# Molecular Recognition at a Mixed Surface: A Helical Minibinder and a BadM/Rrf2 Regulator

The target is a BadM/Rrf2 family transcriptional regulator from an unclassified Bacteroidota species, a member of a family of bacterial DNA-binding proteins. The site chosen on it poses a mixed chemical problem. Greasy groups (P38, P40, F41, A43) sit among charges of both signs (R29, E39, K44, K51, K59) and polar side chains (N4, Q47, S50), with a second aromatic, F65, on a strand nearby. A binder must bury the first kind without stranding the others.

The 94-residue binder approaches with helix 3, helix 4 and the acidic loop between them. At the outset, its L51, F52 and F55 cover the proline and phenylalanine patch, D58 pairs with K44, and F64 and F65 fill the region around Q47 and the target's own F65.

Structures and binding effects alike are a prediction model's reasonable guesses, not laboratory measurements.

Target sequence: MLSNACKYAIRAMIYLASRQSEDVKVNIRDISAEVDSPEPFTAKIMQALSKQGFVSSLKGPTGGFYLETKQAETTLLEIVKAIDGTQVLDGCGLGLKTCSDAHPCPIHQEYSHVRQHFNDMLENNTIIGLAQAMHGSNSVLKNILTI

Starting binder, the first template: SEEEEEEDLFGLMSEEELKEIYEELKEIYESDDGGDEDKEFLRDLLEEMPLFLDFLEDDDDDDFFDEEEYKRLKKEARERIKEMIEEFMEHVSQ

Folding the sequences together gives this model.
């Protein structure tokens, strides 16, 4: 449903938001380690986010990536639209381009309810809200060892 | 020059040559009748490789990383591509 690029972008932004109060620029190594993704792959994602205005960057030895207040208030829906586009949000469950209320695929009505709940979840969650919720929870941004 | 050839052939290849290797591996994958588990592993390698190839084409003069950091990251991307090719070839040769 979400692309890998979108999943890692969201995870990286939540991590940056969790560091926002420290007033620090987070280098690519730290981001990559936290989300458990190779540095060049992570770098490509951060460049895309910056070019679209979702994160800020500063070049140099003390530089890195960070979120401004407005960027931390970004919803998951805004990120998904920017990276994956709107087709994942309003497309047919069986991939029929002519699918509509007038010419529904067999799962159209039930799928639209699932899609609406998914869209609501994306709209109702901000990067900073998720980062704050993580502080008091067992939520994770990377795979962990389970026993 | 031939005296400039190094032990690591992948380090000398252009981005275009690496893309050509990727397309050849893709054709090998599509012609392979291997089991589900082997086919899934090879598919995952082929889905990741273009992301690293795209990074090699990035412009060194943008505002995200300095020249030394770009050099390090591109070297890391080339190394990861080499590992993926080697893993692919090892799996196919079994």
């Amino acid at each position: 449903m979400l692309s890998n690029a979108c999943k890692y972008a969201i995870r990286a932004m939540i991590y940056l938001a969790s560091r926002q109060s420290e007033d620090v620029k987070v280098n690519i190594r730290d981001i990559s380690a936290e989300v458990d993704s190779p540095e060049p792959f992570t770098a490509k994602i951060m460049q895309a986010l910056s070019k679209q205005g979702f994160v800020s960057s500063l070049k140099g030895p003390t530089g890195g990536f960070y979120l401004e207040t407005k960027q931390a208030e970004t919803t998951l829906l805004e990120i998904v639209k920017a990276i994956d586009g709107t087709q994942v949000l309003d497309g047919c469950g069986l991939g029929l381009k002519t699918c509509s209320d007038a010419h529904p695929c067999p799962i159209h009505q039930e799928y639209s309810h699932v899609r609406q709940h998914f869209n609501d979840m994306l709209e109702n969650n901000t990067i900073i809200g998720l980062a704050q919720a993580m502080h008091g929870s067992n939520s994770v941004l990377k795979n962990i060892l389970t026993i | 020059s031939e005296e400039e050839e190094e032990e690591d052939l992948f380090g000398l290849m252009s981005e275009e040559e690496l893309k050509e290797i990727y397309e050849e591996l893709k054709e090998i994958y599509e012609s392979d009748d291997g089991g589900d588990e082997d086919k899934e592993f090879l598919r995952d390698l082929l889905e990741e490789m273009p992301l690293f190839l795209d990074f090699l084409e990035d412009d060194d003069d943008d505002d995200f990383f300095d020249e030394e950091e770009y050099k390090r990251l591109k070297k890391e991307a080339r190394e990861r591509i080499k590992e993926m090719i080697e893993e692919f070839m090892e799996h196919v040769s079994q």

## 1. L51→F

The mutation L51→F is predicted to render the binder more potent at binding the target. In the template, L51 on helix 3 touches only the target's F41. F51 reaches F41, A5 and K44, and nearby E48 of the binder gains a hydrogen bond to N4. The larger aromatic side chain probably helps by covering more of this patch. As the only mutation here, it earns the credit, and F51 enters the template.

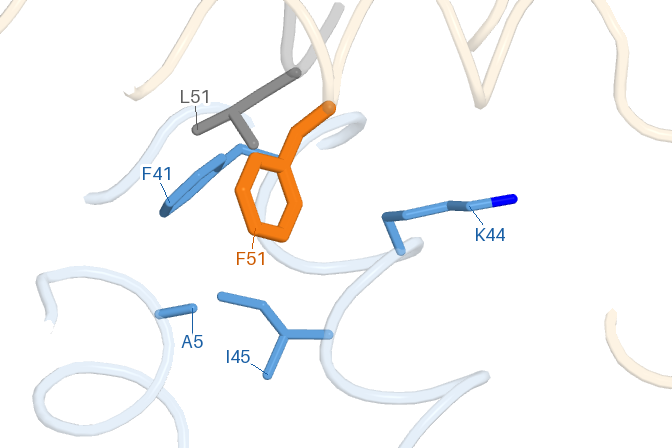
Close-up of L51→F, with the old side chain in gray, the new one in orange and target residues A5, F41, K44 and I45 in blue. These views use one predicted model apiece and draw its polar contacts as dashes; a bond that most other predictions lack is treated as absent in the text.

## 2. F65→L and E76→R

In terms of binding the target, F65→L with E76→R presumably makes the binder far inferior to the template, which stays unchanged. F65, in the binder's loop, packs against the target's I28, A43, Q47 and F65. E76, on helix 4, rests on P40 but lies near the like-charged E39. The model finds no reliable placement for the double mutant, so its contacts cannot be read. Leucine's lack of an aromatic ring may contribute, but the pair hides each mutation's share.

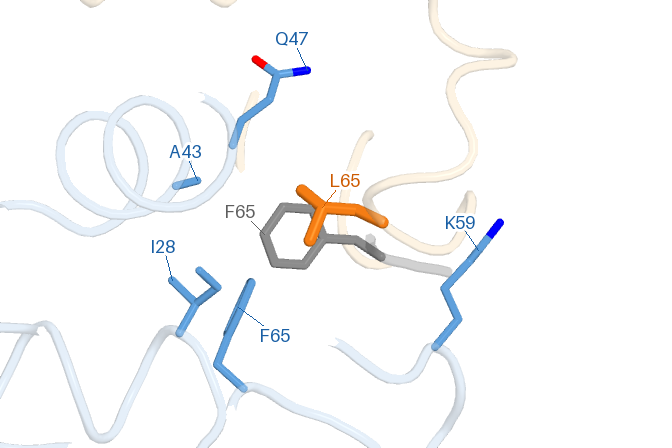
Close-up of F65→L beside target residues I28, A43, Q47, K59 and F65.

## 3. E48→D and F52→Y

The E48→D, F52→Y form of the binder is predicted to grip the target more tightly. Both positions lie on helix 3. D48 keeps the hydrogen bond to N4 and the contact with F41, and now also packs against N4. Y52 covers the same P38, P40 and F41 as the phenylalanine before it. Elsewhere, F55 gains contact with K44, and L73 with P40. Both changes preserve the chemistry already present, which plausibly lets the interface settle, though their shares are inseparable. The template now carries D48 and Y52 as well as F51.

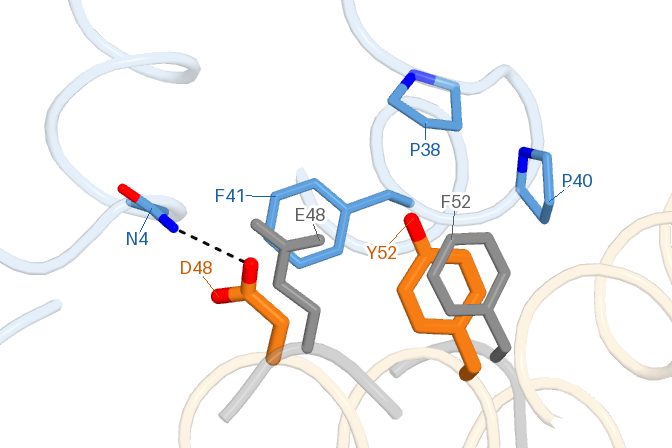
Close-up of F52→Y and E48→D with target residues N4, P38, P40 and F41.

## 4. F55→I and R72→Y

Entry note: the F55→I, R72→Y variant of this binder is predicted to bind the target much less tightly than the template, which is kept. F55 on helix 3 packs on A43 and K44. R72 on helix 4 forms a salt bridge with E39, despite having the like-charged R29 close by. With both replaced, no trustworthy pose emerges. Tyrosine cannot supply arginine's positive charge to E39, a likely part of the loss, but the contribution of I55 remains unknown.

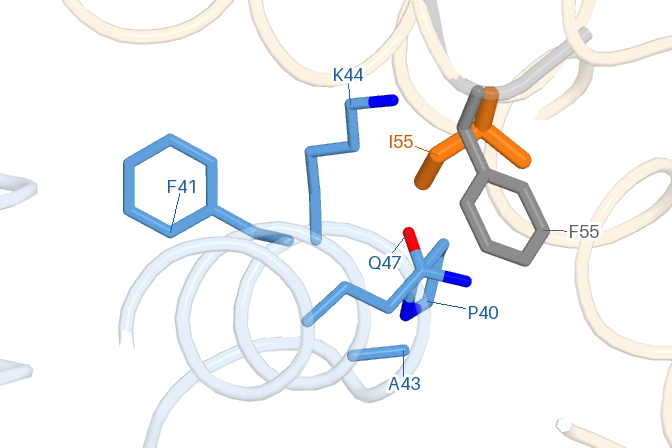
Close-up of F55→I, the variant laid onto the earlier design's pose, with target residues P40, F41, A43, K44 and Q47.

## 5. F51→A and E76→Q

When F51→A and E76→Q are applied together, contact with the target should weaken, and the template stands. A51 retains F41 but loses A5 and K44, probably because its side chain is so small. Q76 still touches P40, now packs on E39, and no longer brings a negative charge near that glutamate. L73 loses its contact with P40. Removing the like charge does not rescue the pair, though its separate effect is untested.

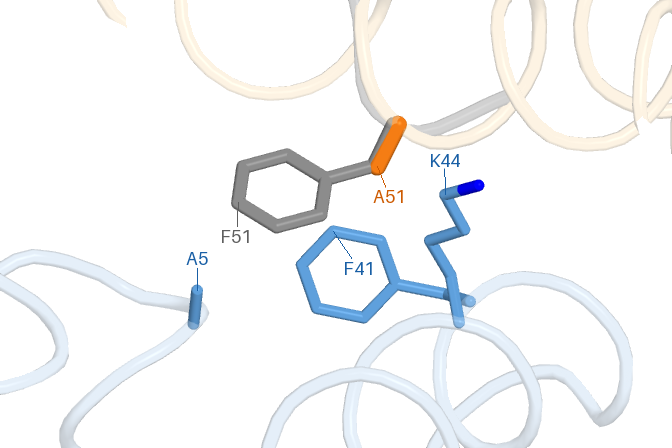
Close-up of F51→A with target residues A5, F41 and K44.

## 6. L73→I and E76→Y

The mutations L73→I and E76→Y are predicted to render the binder far less potent at binding the target, so neither is carried forward. Both residues sit on helix 4, where L73 packs on E39 and P40, and E76 meets P40 beside E39. The model does not settle on a pose for the variant. Isoleucine is as greasy as leucine and no larger, so hydrophobicity alone explains little, and the contacts offer no firmer reason.

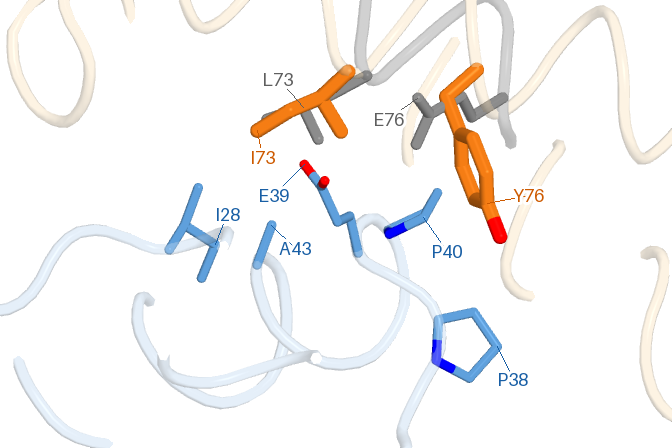
Close-up of L73→I and E76→Y with target residues I28, P38, E39, P40 and A43.

## 7. Y52→G and D58→F

In terms of binding the target, Y52→G with D58→F presumably makes the binder far inferior to the template, which is retained. Y52 covers P38, P40 and F41 from helix 3, while D58, in the loop, forms a salt bridge with K44 and a hydrogen bond to Q47. Glycine has no side chain to cover the patch, and phenylalanine has no charge to offer K44. Either loss could plausibly matter, but the variant's pose is too uncertain to apportion blame.

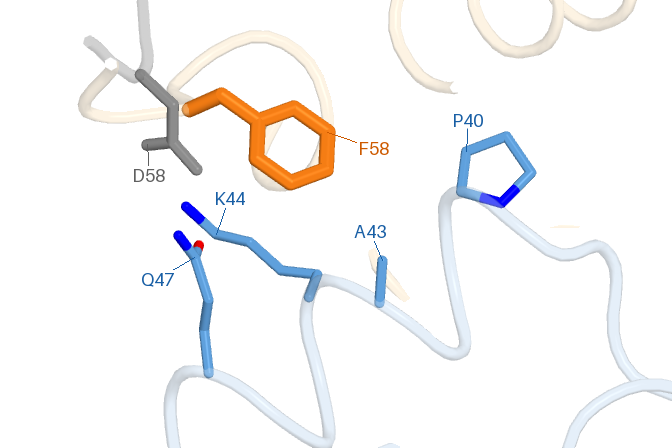
Close-up of D58→F with target residues P40, A43, K44 and Q47.

## 8. F64→L and A77→R

The F64→L, A77→R form of the binder is predicted to grip the target far less tightly, leaving the template as it was. F64, in the loop, is surrounded by Q47, S50, K51, S57 and the target's F65. A77 is a small helix 4 residue against P40. The replacements shrink one side chain and greatly enlarge the other, a plausible double disturbance. With no dependable model of the complex, their effects stay entangled.

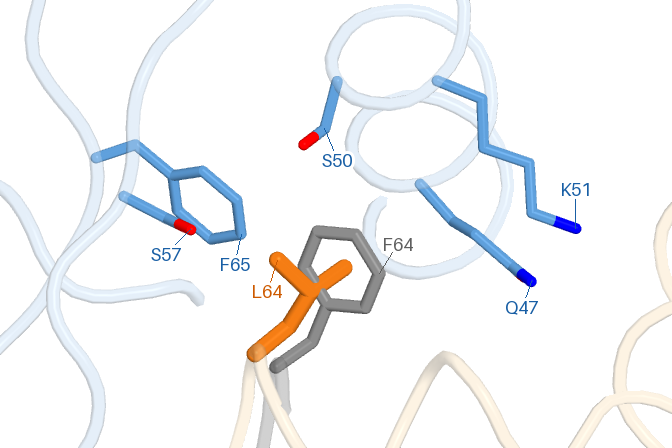
Close-up of F64→L with target residues Q47, S50, K51, S57 and F65.

## 9. D48→L and F51→I

Entry note: the D48→L, F51→I variant of this binder is predicted to bind the target much less tightly than the template, which remains in place. D48 holds N4 by a hydrogen bond and also touches F41, while F51 spans A5, F41 and K44. Leucine cannot form the side-chain hydrogen bond, and isoleucine lacks the aromatic ring. Both losses are plausible causes, but no confident arrangement of the variant exists to test them.

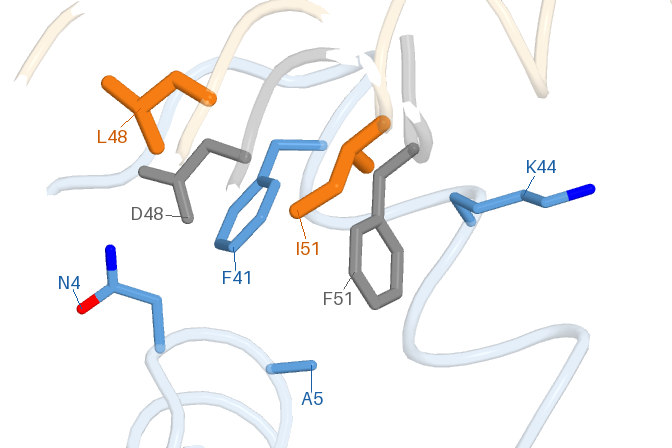
Close-up of F51→I and D48→L with target residues N4, A5, F41 and K44.

## 10. D48→I and D62→E

When D48→I and D62→E are applied, contact with the target should weaken, so the template persists. I48 keeps F41 but gives up N4, whose hydrogen bonding passes to the neighbouring E47. In the loop, E62 retains its backbone hydrogen bond to K59 and adds a salt bridge to the same lysine. These gains do not offset the predicted loss, perhaps because greasy I48 suits polar N4 poorly.

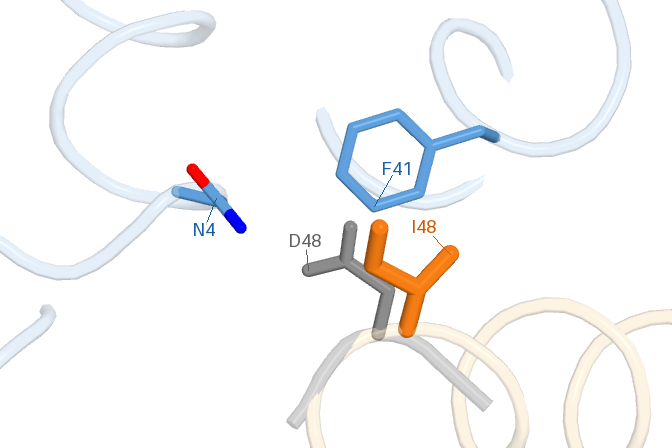
Close-up of D48→I with target residues N4 and F41.

## 11. F55→L and E57→F

The mutations F55→L and E57→F are predicted to render the binder more potent at binding the target. L55 packs on P40 and K44, where F55 met A43 and K44. Position 57, also on helix 3, has no steady target contact before or after. On helix 4, R72 gains packing on R29, and L73 on A43. The smaller L55 may fit better beside these neighbours, but F57 could contribute indirectly. Both mutations join the template.

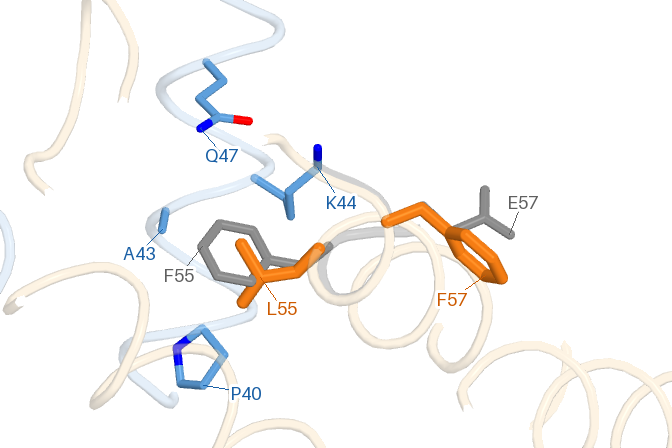
Close-up of F55→L and E57→F with target residues P40, A43, K44 and Q47.

## 12. E37→D and D44→E

In terms of binding the target, E37→D with D44→E presumably makes the binder on par with the template, which is left unchanged. Both positions are on helix 3 and neither steadily contacts the target beforehand. D37 still does not, and E44 gains only a marginal touch on N4. Swapping one acid for another preserves charge, and away from the main contacts this probably matters little.

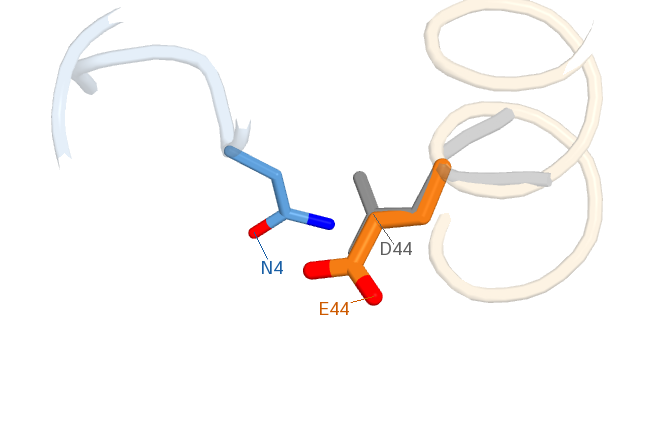
Close-up of D44→E with target residue N4.

## 13. D58→M and D63→E

The D58→M, D63→E form of the binder is predicted to grip the target less tightly, and the template holds. M58 packs on Q47 but abandons the salt bridge to K44, and L55 loses its own contact with that lysine. E63 adds a faint touch on S57 to the one on K59. Methionine's lack of charge is the likelier problem, although the mutations are not separated.

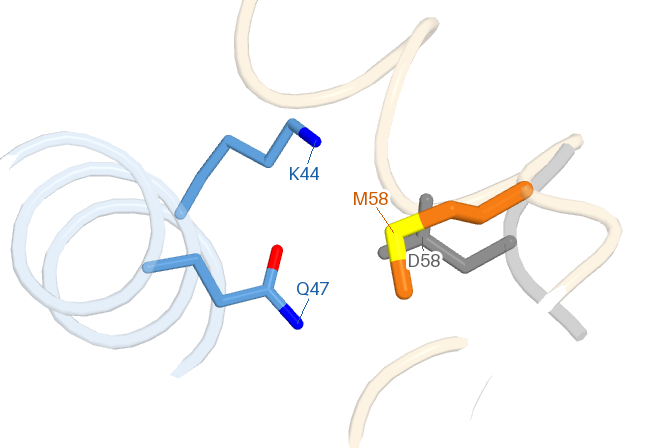
Close-up of D58→M with target residues K44 and Q47.

## 14. F65→Y and E76→Q

Entry note: the F65→Y, E76→Q variant of this binder is predicted to bind the target much less tightly than the template, which is kept. Y65 gains contacts with N27, G63 and G64, a side-chain hydrogen bond to the backbone of I28, and a backbone-to-backbone one with G60. It loses A43 and Q47. F64 shifts from S50 towards I28 and A43, E69 pairs with R29, and L55 drops K44. Q76 still meets P40. Tyrosine's added polar hydroxyl may favour this rearrangement, whose new contacts evidently do not compensate in the model.

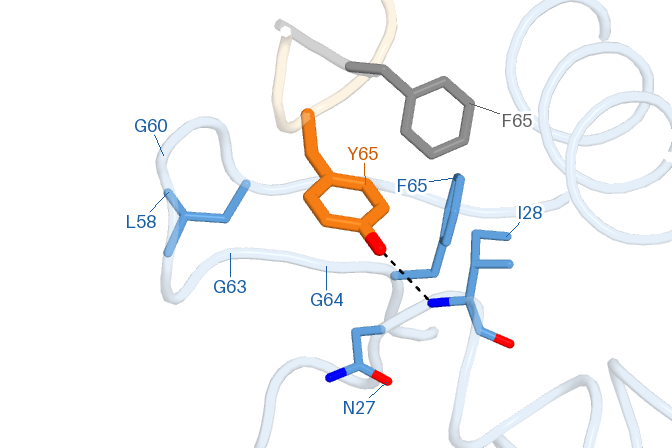
Close-up of F65→Y, the old binder laid onto the new pose, with target residues N27, I28, L58, G60, G63, G64 and F65.

## 15. D62→N and F65→Y

When D62→N and F65→Y are applied, contact with the target should weaken greatly, and the template is again retained. Y65 makes the same new set of contacts as in the previous design, again without A43 and Q47. N62 loses the backbone hydrogen bond to K59, while F64 lets go of S50 and K51. The shared Y65 is a reasonable suspect, but each time it has a partner.

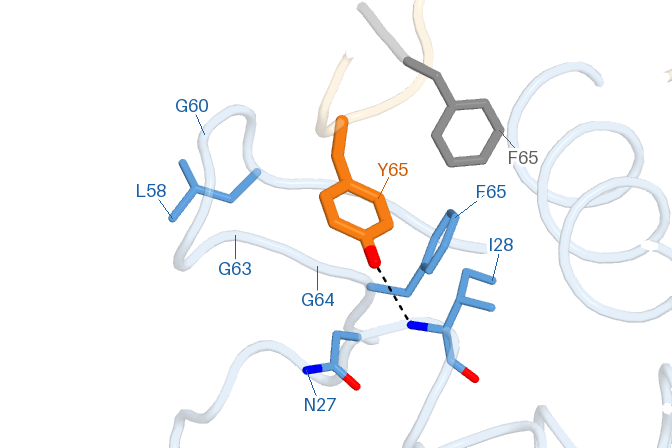
Close-up of F65→Y, the old binder laid onto the new pose, with target residues N27, I28, L58, G60, G63, G64 and F65.

## 16. D58→I and A77→L

The mutations D58→I and A77→L are predicted to render the binder far less potent at binding the target, so the template survives. D58 supplies the salt bridge to K44, and A77 the close contact with P40. Isoleucine cannot replace the negative charge, a probable weakness. Leucine is bulkier than alanine, but without a credible pose its effect cannot be judged.

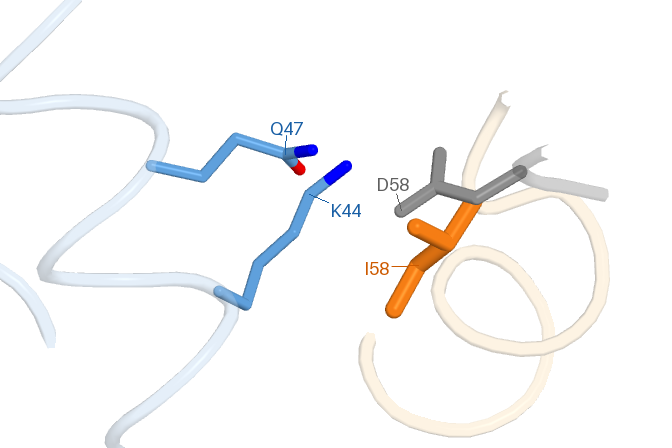
Close-up of D58→I with target residues K44 and Q47.

## The resulting binder

The best design overall is the template set by F55→L and E57→F, which also carries L51→F, E48→D and F52→Y. It is predicted to bind far better than the starting binder.

Final sequence: SEEEEEEDLFGLMSEEELKEIYEELKEIYESDDGGDEDKEFLRDLLEDMPFYLDLLFDDDDDDFFDEEEYKRLKKEARERIKEMIEEFMEHVSQ

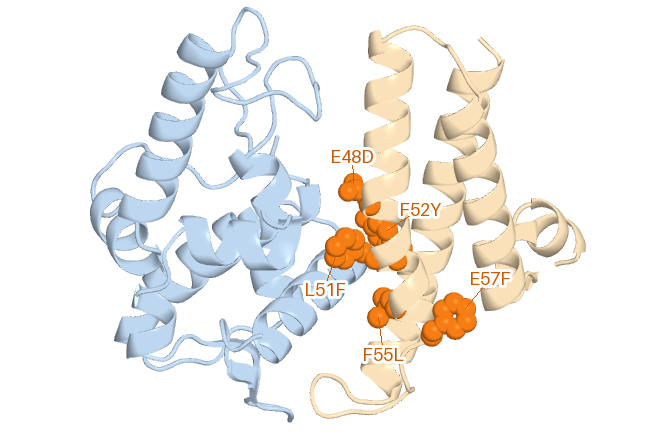
The whole final complex, with the target in pale blue, the binder in pale orange and the side chains that differ from the start as orange spheres.

## What this target wants from a binder

The predictions favor a helix 3 that offers an aromatic at 51 to A5, F41 and K44. This is the clearest lesson, since L51→F is tested alone, and alanine and isoleucine both fare worse in pairs. They also favor tyrosine at 52 over P40 and F41, and a short acid at 48 for N4, where leucine and isoleucine disappoint. At 55, leucine does well and isoleucine poorly, each with a partner mutation, so greasiness alone is not a sufficient guide.

In the loop, the predictions favor an acid at 58 facing K44: phenylalanine, methionine and isoleucine all accompany losses. They favor phenylalanine at 65, where leucine and tyrosine both coincide with large losses, and, more tentatively, at 64. Aspartate at 62 is best left alone, though its replacements are never isolated.

On helix 4, the safer course is to keep R72 for E39, L73 against E39 and A43, and a small A77 beside P40. E76 sits uneasily near E39, yet no replacement tried there comes with a gain. Above all, the predictions caution against trading charged or polar partners for grease, and against reshaping the aromatic loop. Where mutations travel in pairs, these remain leads for single-mutation tests, not settled rules.